# Fitting a minibinder to a DUF2691 family protein

How should a binder cover a surface where aromatic rings sit among acidic side chains? The rings offer nonpolar area to bury, but a carboxylate gives up its water reluctantly and needs a polar partner in return. This is the problem posed by our target, a DUF2691 family protein from Paenibacillaceae, whose site spans several strands and the loops beside them.

Every structure and effect described here comes from a computed model of the interface, not from measurement.

Target sequence: MKRGIQFQIPNEYGSFLGEILKPIKIADYDWFVGGEESYVVVENSLGDSLFPDRVMGMAGEELQQMIDGNNYYLIFANLKAYPRGATIIDIETYEDYAESECRLALLVIDSSYVAVYIKDAEKREEMLEHIKRLGYEALHYITDDNDVRTKLSVW

Starting minibinder, 86 residues: GYRLPSGIPVRVPGRRRLVPPQEILDAVDRYIRDNPDLVPVEVRLFRIPNANGRPEYLARINDENGSSVLVTYDADTFEVATVRRR

Here is the predicted structure of the unmutated complex.
């Protein structure tokens, strides 16, 4: 069973979250936002944290503005999309994710490793083709057989 | 784990397994010594690019009051490149 995709982004300053999530109607969701080791880049230097401390319900419109409106450096990022109005809970494992209302989980780990879990098969395939067109490295599926992640977390 | 000479714990990313040279630990420890208003409880240390593609270290010095200082260091000379307080 396909769970999502994983790939690598360059270890560089940029707007990679906005590029990665382009196929997703971000504003249609409410978001869990965790992880604070990503920084806005101002005049080629690290500025303030890109995200506030852990947020259990950021409106998609706000998230969209943050990831499209800034240049940033990602070390860790942890974004989870829920249907609007859903109760956002802390998801720790893939099993928790699978049983939850969460529709998409995006993890950036160690500045380069990206995992995107997507429940909807058609959206998952659209994301794969999108990332392929962007030309990011090491693109492959995350499956029931190859997923070694014990937690959906970035530390 | 790693610690500064003063004993303050240093946290590094587990997946990339950064092994900090003694020089960066000494440099961060000197910065803290030179800034006695800080009461640090943890340092998070990362190897990062700078805008010119040259490597740097980023030290996030977390204070007991919840504030932090971001210090970047040139990875070759271990001199402070930038400081940002929060």
């Amino acid at each position: 069973m396909k769970r999502g995709i994983q790939f690598q982004i360059p270890n560089e300053y940029g707007s990679f979250l906005g590029e990665i999530l382009k196929p997703i109607k971000i504003a249609d969701y409410d978001w869990f936002v965790g992880g604070e080791e990503s920084y806005v880049v101002v005049e080629n230097s690290l500025g303030d944290s890109l995200f506030p401390d852990r947020v259990m319900g950021m409106a998609g419109e706000e998230l969209q503005q943050m990831i499209d409106g800034n240049n940033y450096y990602l070390i860790f990022a942890n974004l989870k999309a829920y249907p609007r109005g859903a109760t956002i809970i802390d998801i720790e494992t893939y099993e928790d994710y699978a049983e939850s209302e969460c529709r998409l989980a995006l993890l950036v780990i160690d500045s380069s490793y990206v995992a995107v879990y997507i429940k909807d098969a058609e959206k998952r395939e659209e994301m794969l083709e999108h990332i392929k067109r962007l030309g990011y490295e090491a693109l492959h599926y995350i499956t029931d057989d190859n997923d070694v992640r014990t937690k959906l977390s970035v530390w | 784990g790693y610690r500064l000479p003063s004993g303050i714990p240093v946290r590094v990313p587990g997946r990339r397994r950064l092994v900090p040279p003694q020089e960066i630990l000494d440099a961060v420890d000197r910065y803290i010594r030179d800034n006695p208003d800080l009461v640090p409880v943890e340092v998070r240390l990362f190897r990062i690019p700078n805008a010119n593609g040259r490597p740097e270290y980023l030290a996030r010095i977390n204070d007991e009051n919840g504030s932090s200082v971001l210090v970047t260091y040139d990875a070759d000379t271990f001199e402070v490149a930038t400081v940002r307080r929060r």

Each candidate is made from the running best and compared with it, beginning with the starting design.

## 1. Arg84 to Pro

With Arg84 changed to Pro, the binder is predicted to hold the target much as before. On the binder's fourth strand, arginine rests against the target's Gly47, whereas proline only grazes neighbouring Leu46. Binder Pro49 also loses contact with target Asn11. Proline usually suits strands poorly, so its tolerance suggests that this spot contributes little in the starting design. Arg84 stays.

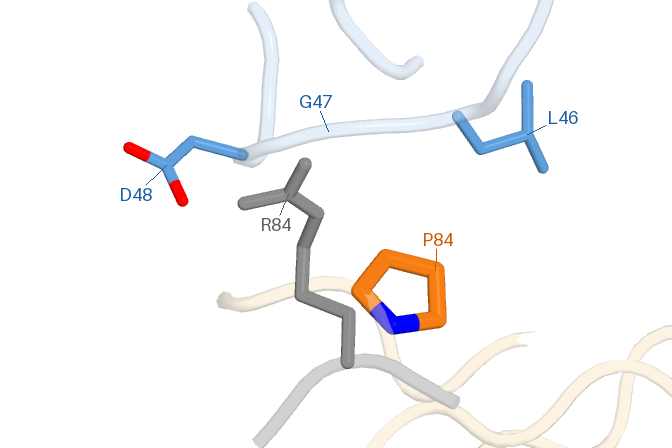
Arg84 to Pro, with the old side chain in gray, the new one in orange, and target Leu46, Gly47 and Asp48 in blue. In every panel, a dashed line is a polar contact in that particular model; the discussion ignores those that don't recur across predictions.

## 2. Arg15 to Phe

In the presence of Phe in place of Arg15, modelled binding appears unaffected. This binder loop arginine lies against the target's Ile109 and makes a backbone hydrogen bond to its Asp110, but sits near the like charge of target Arg149. Phenylalanine removes that charge, keeps those contacts and adds packing on target Asp110 and Tyr113. The tidier chemistry brings no evident gain, and the substitution is set aside.

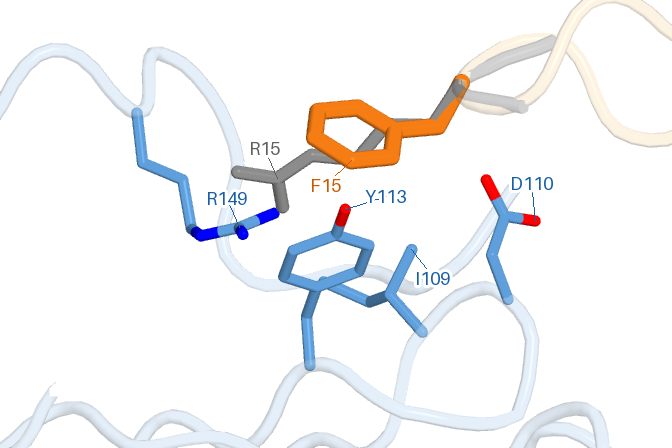
Arg15 to Phe beside target Ile109, Asp110, Tyr113 and Arg149.

## 3. Asn50 to Ile

The Asn50 to Ile change is predicted to be neutral for binding. Either side chain, on the binder's first strand, only brushes the target's Tyr13. A hydrophobic group pays off mainly when buried, and this one probably buries too little. The running best is unchanged.

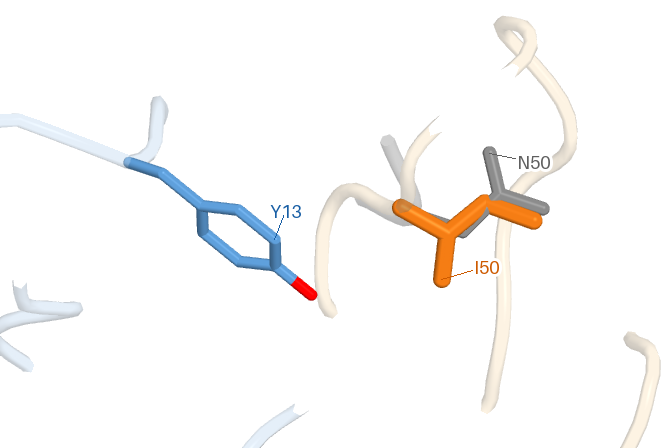
Asn50 to Ile near target Tyr13.

## 4. Ile48 to Trp

With Ile48 changed to Trp, the binder is expected to bind about as avidly as before. Isoleucine on the first strand meets the target's Tyr73, and the larger indole also reaches its Tyr13 and Leu46. There is evidently room for a ring, but the wider footprint brings no advantage, so Ile48 remains.

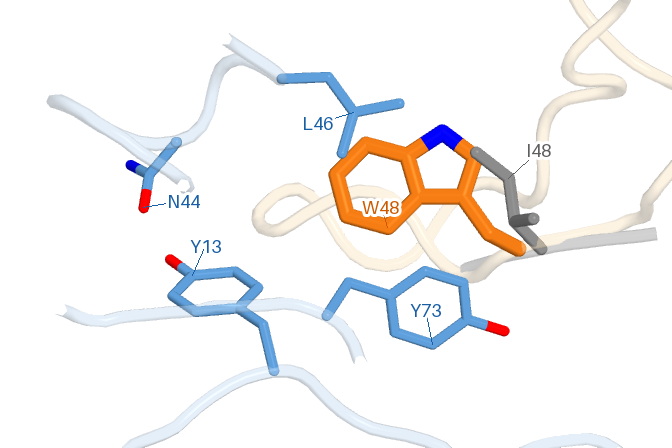
Ile48 to Trp among target Tyr13, Asn44, Leu46 and Tyr73.

## 5. Arg16 to Asn

With Asn present instead of Arg16, computed binding appears unchanged. The loop arginine hydrogen bonds to the target's Ser112 and to the backbone of its Asp110. Asparagine gives up those bonds, yet still leans on Asp110 and bonds to it through the binder's main chain. The long side chain therefore seems dispensable, although the running best keeps it.

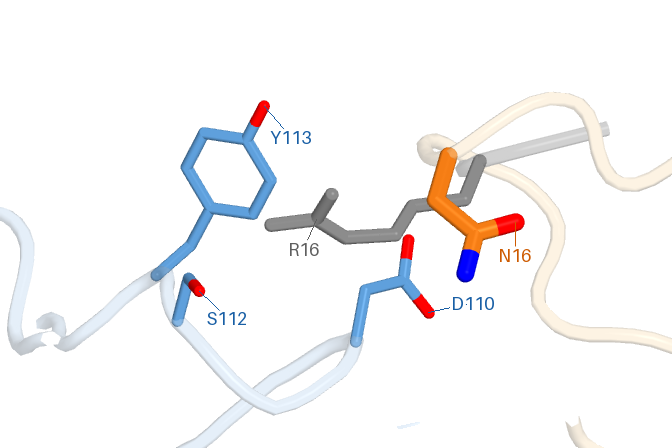
Arg16 to Asn with target Asp110, Ser112 and Tyr113.

## 6. Arg15 to Tyr

The Arg15 to Tyr change is neutral for predicted binding. Like phenylalanine, tyrosine lies against the target's Ile109, Asp110 and Tyr113 and preserves the backbone hydrogen bond to Asp110. Its hydroxyl finds no hydrogen bond on the target, which may be why the two rings behave alike. It is not carried forward.

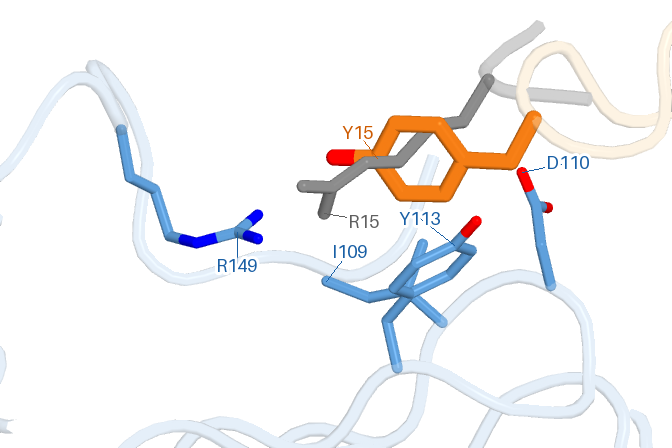
Arg15 to Tyr beside target Ile109, Asp110, Tyr113 and Arg149.

## 7. Leu70 to Tyr

With Leu70 changed to Tyr, the model suggests that the binder may well bind just as before. Both residues reach from the third strand to the target's Tyr39, and binder Arg84 now gains a hydrogen bond to the backbone of target Gly47. An aliphatic side chain apparently covers Tyr39 as usefully as a ring does. Leu70 stays.

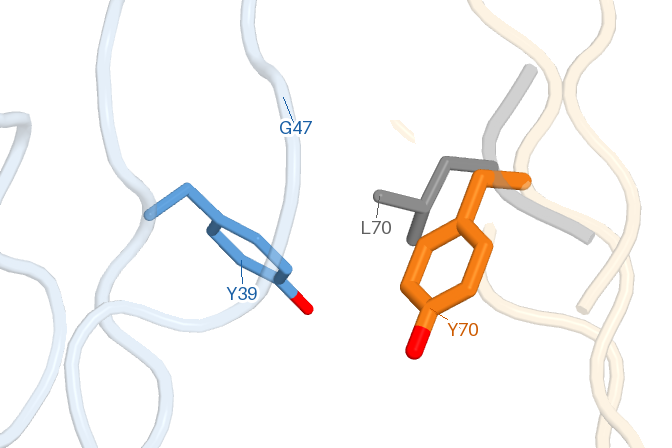
Leu70 to Tyr with target Tyr39 and Gly47.

## 8. Arg15 to His

In the presence of His in place of Arg15, predicted binding appears unaffected. Histidine only skims the target's Ile109 and Asp110, and the backbone hydrogen bond is gone. Since neither adding nor removing contacts here shifts the outcome, this loop position probably carries little of the load. The starting design remains the running best.

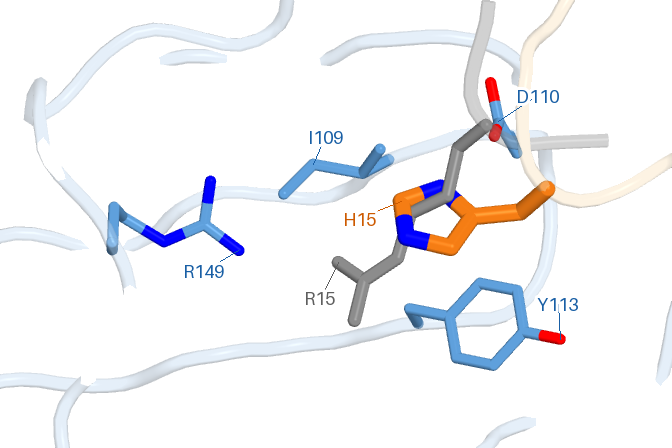
Arg15 to His near target Ile109, Asp110, Tyr113 and Arg149.

## 9. Arg11 to Ala and Ala51 to Arg

Together, the Arg11 to Ala and Ala51 to Arg changes are computed to be neutral for binding. Both lie in binder loops. Position 11 loses its contact with the target's Trp155, which also exchanges binder Phe46 for Pro13 as a partner. Arg51 keeps alanine's contact with target Asn44 and adds a hydrogen bond to target Ser45. A loss and a gain may cancel, or both may be unimportant. Neither substitution is kept.

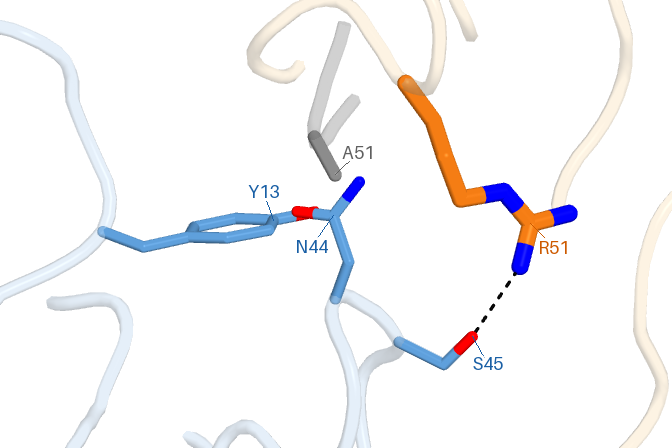
Ala51 to Arg beside target Tyr13, Asn44 and Ser45.

## 10. Arg44 to Ser

With Arg44 changed to Ser, the binder is predicted to bind more avidly. Arginine on the first strand forms a salt bridge with the target's Glu37, while serine has no lasting contact with the target at all.

Why might losing a salt bridge help? Binder Arg60 already pairs with Glu37 and now settles against it as well, so the two arginines may have been competing for one carboxylate. Elsewhere, binder Ala51 gains contact with target Tyr13, and binder Pro13 replaces Phe46 against target Trp155. This candidate becomes the running best.

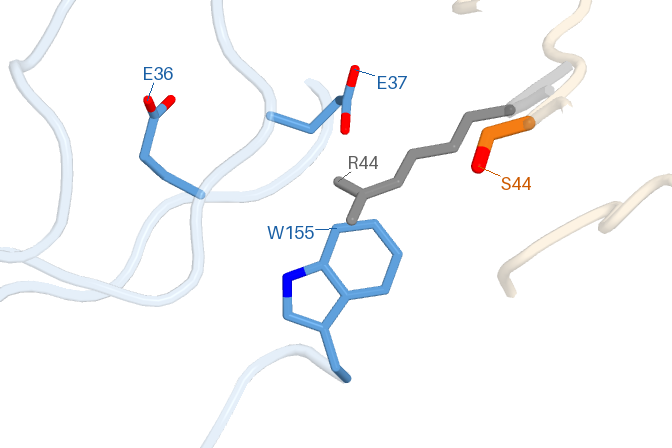
Arg44 to Ser with target Glu36, Glu37 and Trp155.

## 11. Asn50 to Asp and Arg86 to Gln

In the presence of Asn50 to Asp and Arg86 to Gln, modelled binding appears greatly enhanced. Asp50 makes only glancing contact with the target's Tyr13, as asparagine does. At the binder's C terminus, glutamine trades arginine's hydrogen bond to target Ser49 for faint contacts with target Tyr39, Gly47, Asp48 and Ser49. Binder Arg60 also loses its packing against target Glu37.

These contacts do not explain so large a gain. Both substitutions make an arginine-rich binder less positive, which might matter, but neither can be credited alone. Both join the running best.

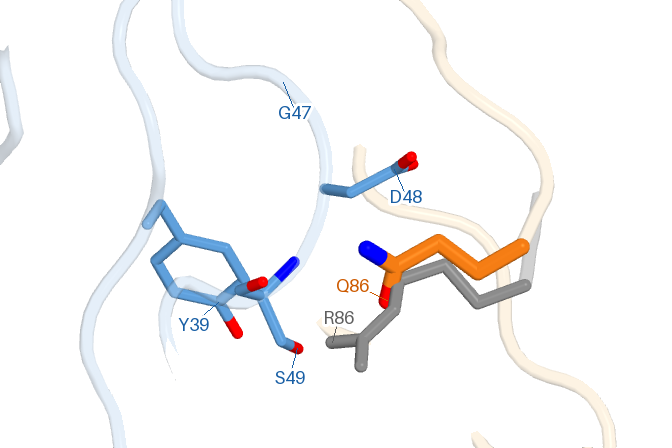
Arg86 to Gln near target Tyr39, Gly47, Asp48 and Ser49.

## 12. Ala51 to Val

The Ala51 to Val change is predicted to hurt binding severely. Valine touches the same target residues as alanine, Tyr13 and Asn44, but nearby binder Pro49 loses its backbone hydrogen bond to Tyr13, and binder Pro13 leaves target Trp155.

Size alone is an unlikely cause, since arginine is tolerated here in candidate 9, albeit in a different background. Valine branches right beside the backbone, and that shape may push the loop out of position. Ala51 stays.

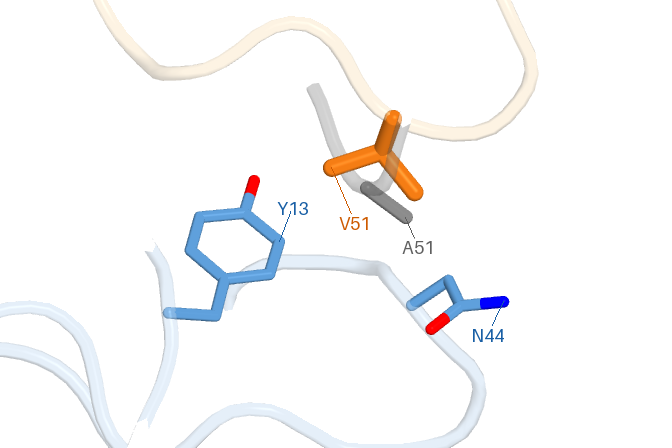
Ala51 to Val with target Tyr13 and Asn44.

## 13. Arg84 to His

With Arg84 changed to His, the binder is expected to grip the target more tightly. In the running best, arginine lies on the target's Gly47 and forms a salt bridge with its Asp48. Histidine fits against both and hydrogen bonds to the backbone and side chain of Asp48. Binder Arg60 also gains a hydrogen bond to target Tyr39.

A compact polar ring may match this stretch of target strand better than a flexible charge does, and it offers bonds that proline cannot. His84 is carried forward.

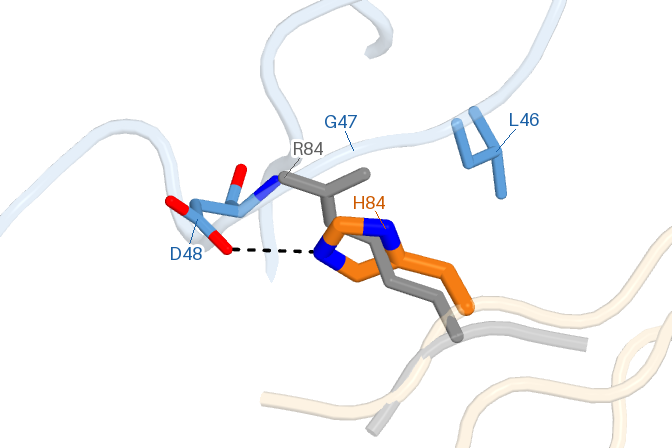
Arg84 to His beside target Leu46, Gly47 and Asp48.

## 14. Pro49 to His and Asp50 to Ile

In the presence of Pro49 to His and Asp50 to Ile, computed binding appears diminished. Proline on the first strand nestles against the target's Asn11 and Tyr73, with a backbone hydrogen bond to its Tyr13. Histidine bonds to Asn11 and Tyr73 instead, while Ile50 packs against target Tyr13, Leu46 and Tyr73.

Losing the Tyr13 bond, proline's rigidity or the aspartate could outweigh the added packing, but the paired substitution cannot tell us which. Both changes are dropped.

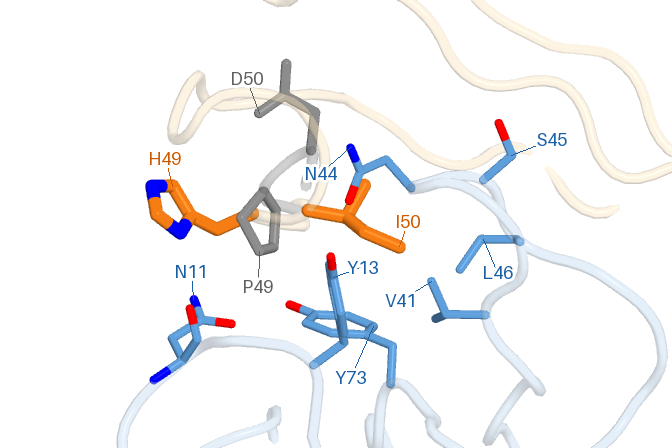
Pro49 to His and Asp50 to Ile among target residues including Asn11, Tyr13, Leu46 and Tyr73.

## 15. Arg15 to Tyr

Made on the current running best, the Arg15 to Tyr change is again neutral for predicted binding. Tyrosine keeps the backbone hydrogen bond to target Asp110, adds contact with target Ile109 and removes the charge near target Arg149. That apparent repulsion seems to cost little in either background, and Arg15 remains.

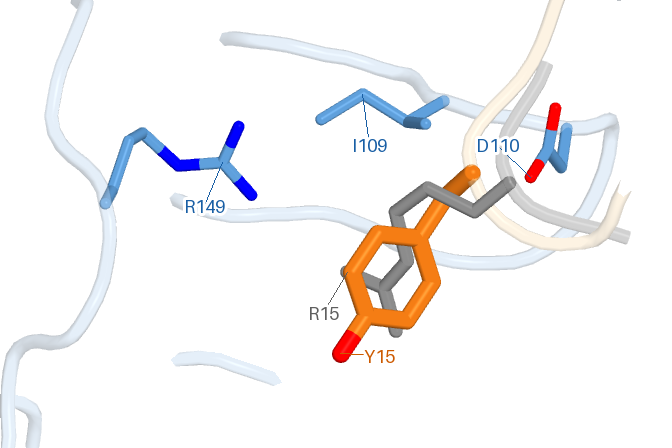
Arg15 to Tyr with target Ile109, Asp110 and Arg149.

## 16. Thr82 to Tyr

With Thr82 changed to Tyr, the modelled binder may well bind just as before. Both side chains reach from the fourth strand to the target's Ser45. The much larger ring finds no further partner, which probably accounts for the result. Thr82 is retained.

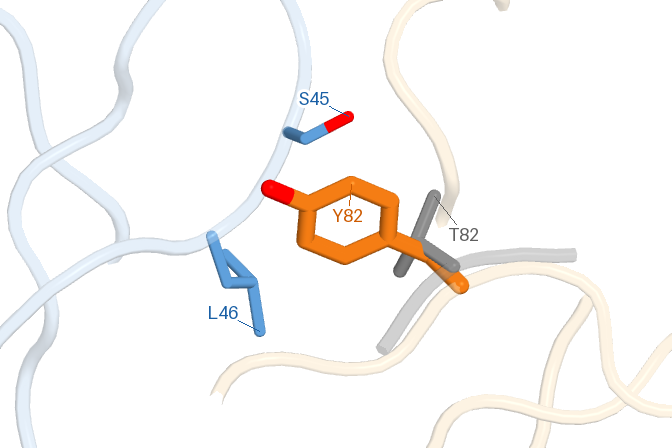
Thr82 to Tyr near target Ser45 and Leu46.

## 17. Asp50 to Pro

In the presence of Pro in place of Asp50, predicted binding appears sharply diminished. The position itself loses only a light touch on the target's Tyr13, but its binder neighbours suffer. Pro49 loses its backbone hydrogen bond to Tyr13, and Ala51 comes away from target Tyr13 and Asn44. A second consecutive proline restricts the main chain and removes an amide hydrogen, plausibly distorting the end of the first strand. Asp50 stays.

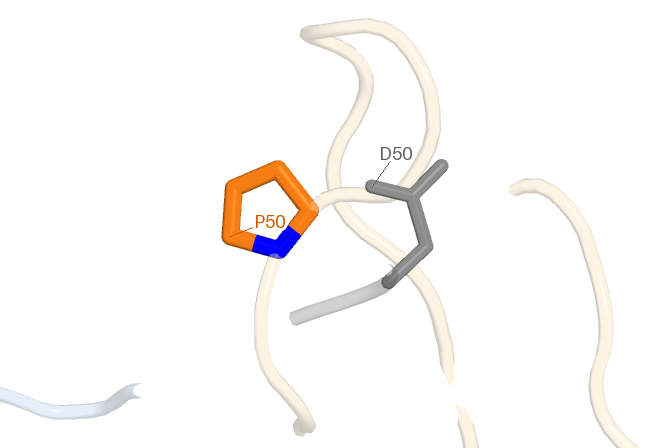
Asp50 to Pro, with the old binder laid onto the new pose and no target residue near enough to draw.

## 18. Arg47 to Trp and Arg60 to Gly

The combined Arg47 to Trp and Arg60 to Gly change is computed to hurt binding badly. On the first strand, position 47 stays marginal, grazing target Tyr73 and now also target Asn11. On the second, glycine erases Arg60's salt bridge to target Glu37 and its hydrogen bond to target Tyr39. Binder Ala51 also slips off target Tyr13.

Losing those polar bonds, with a flexible glycine left in a strand, is a plausible cause, though neither substitution is tested alone. Both are rejected.

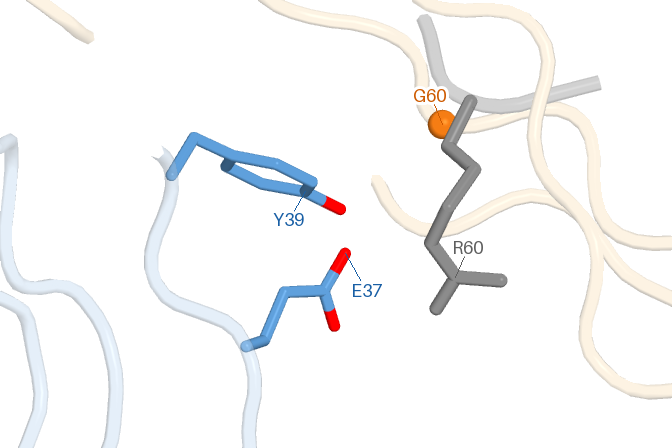
Arg60 to Gly with target Glu37 and Tyr39.

## The resulting design

The overall best is candidate 13, which carries Arg44 to Ser, Asn50 to Asp, Arg84 to His and Arg86 to Gln. It is predicted to bind far better than the start, and its interface is modelled with confidence.

Final sequence: GYRLPSGIPVRVPGRRRLVPPQEILDAVDRYIRDNPDLVPVEVSLFRIPDANGRPEYLARINDENGSSVLVTYDADTFEVATVHRQ

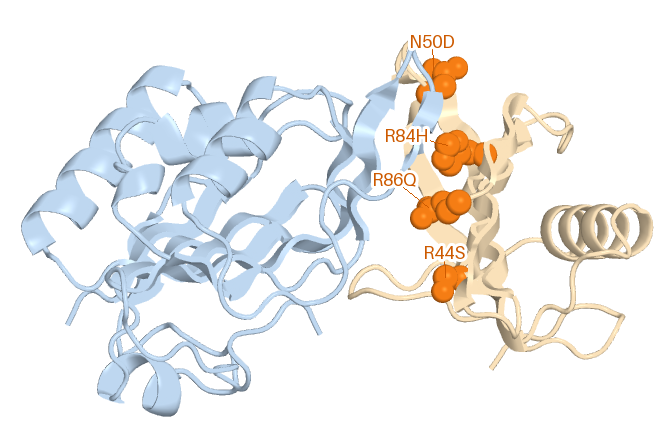
The whole final complex, with the target in pale blue, the binder in pale orange and side chains that differ from the start as orange spheres.

## What this target wants from a binder

The predictions favor nonpolar cover for the target's rings and hydrophobic patches. Binder Phe46 meets target Ile75 and Glu37, binder Ile48 and Pro49 meet target Tyr73, binder Leu58 and Leu70 meet target Tyr39, and binder Pro13 meets target Phe76 and Trp155. Of these, positions 13, 46 and 58 are never varied, so their importance is inferred from contacts alone. Aromatic replacements at binder positions 15, 48, 70 and 82 bring no predicted benefit.

For the acidic residues on the target's strands, the models favor well-placed partners over abundant positive charge. That means binder Arg60 for target Glu37 and Tyr39, a small serine instead of another arginine at binder position 44, and binder His84 for target Asp48. The binder's Asp50 and Gln86 are favored as a pair, for reasons the contacts leave open.

Finally, the predictions favor preserving the shape of the binder's Pro49, Asp50 and Ala51 segment. Every candidate that loses its backbone hydrogen bond to target Tyr13 fares worse. Avoid proline at position 50, valine at position 51, and extra packing bought at the price of that bond.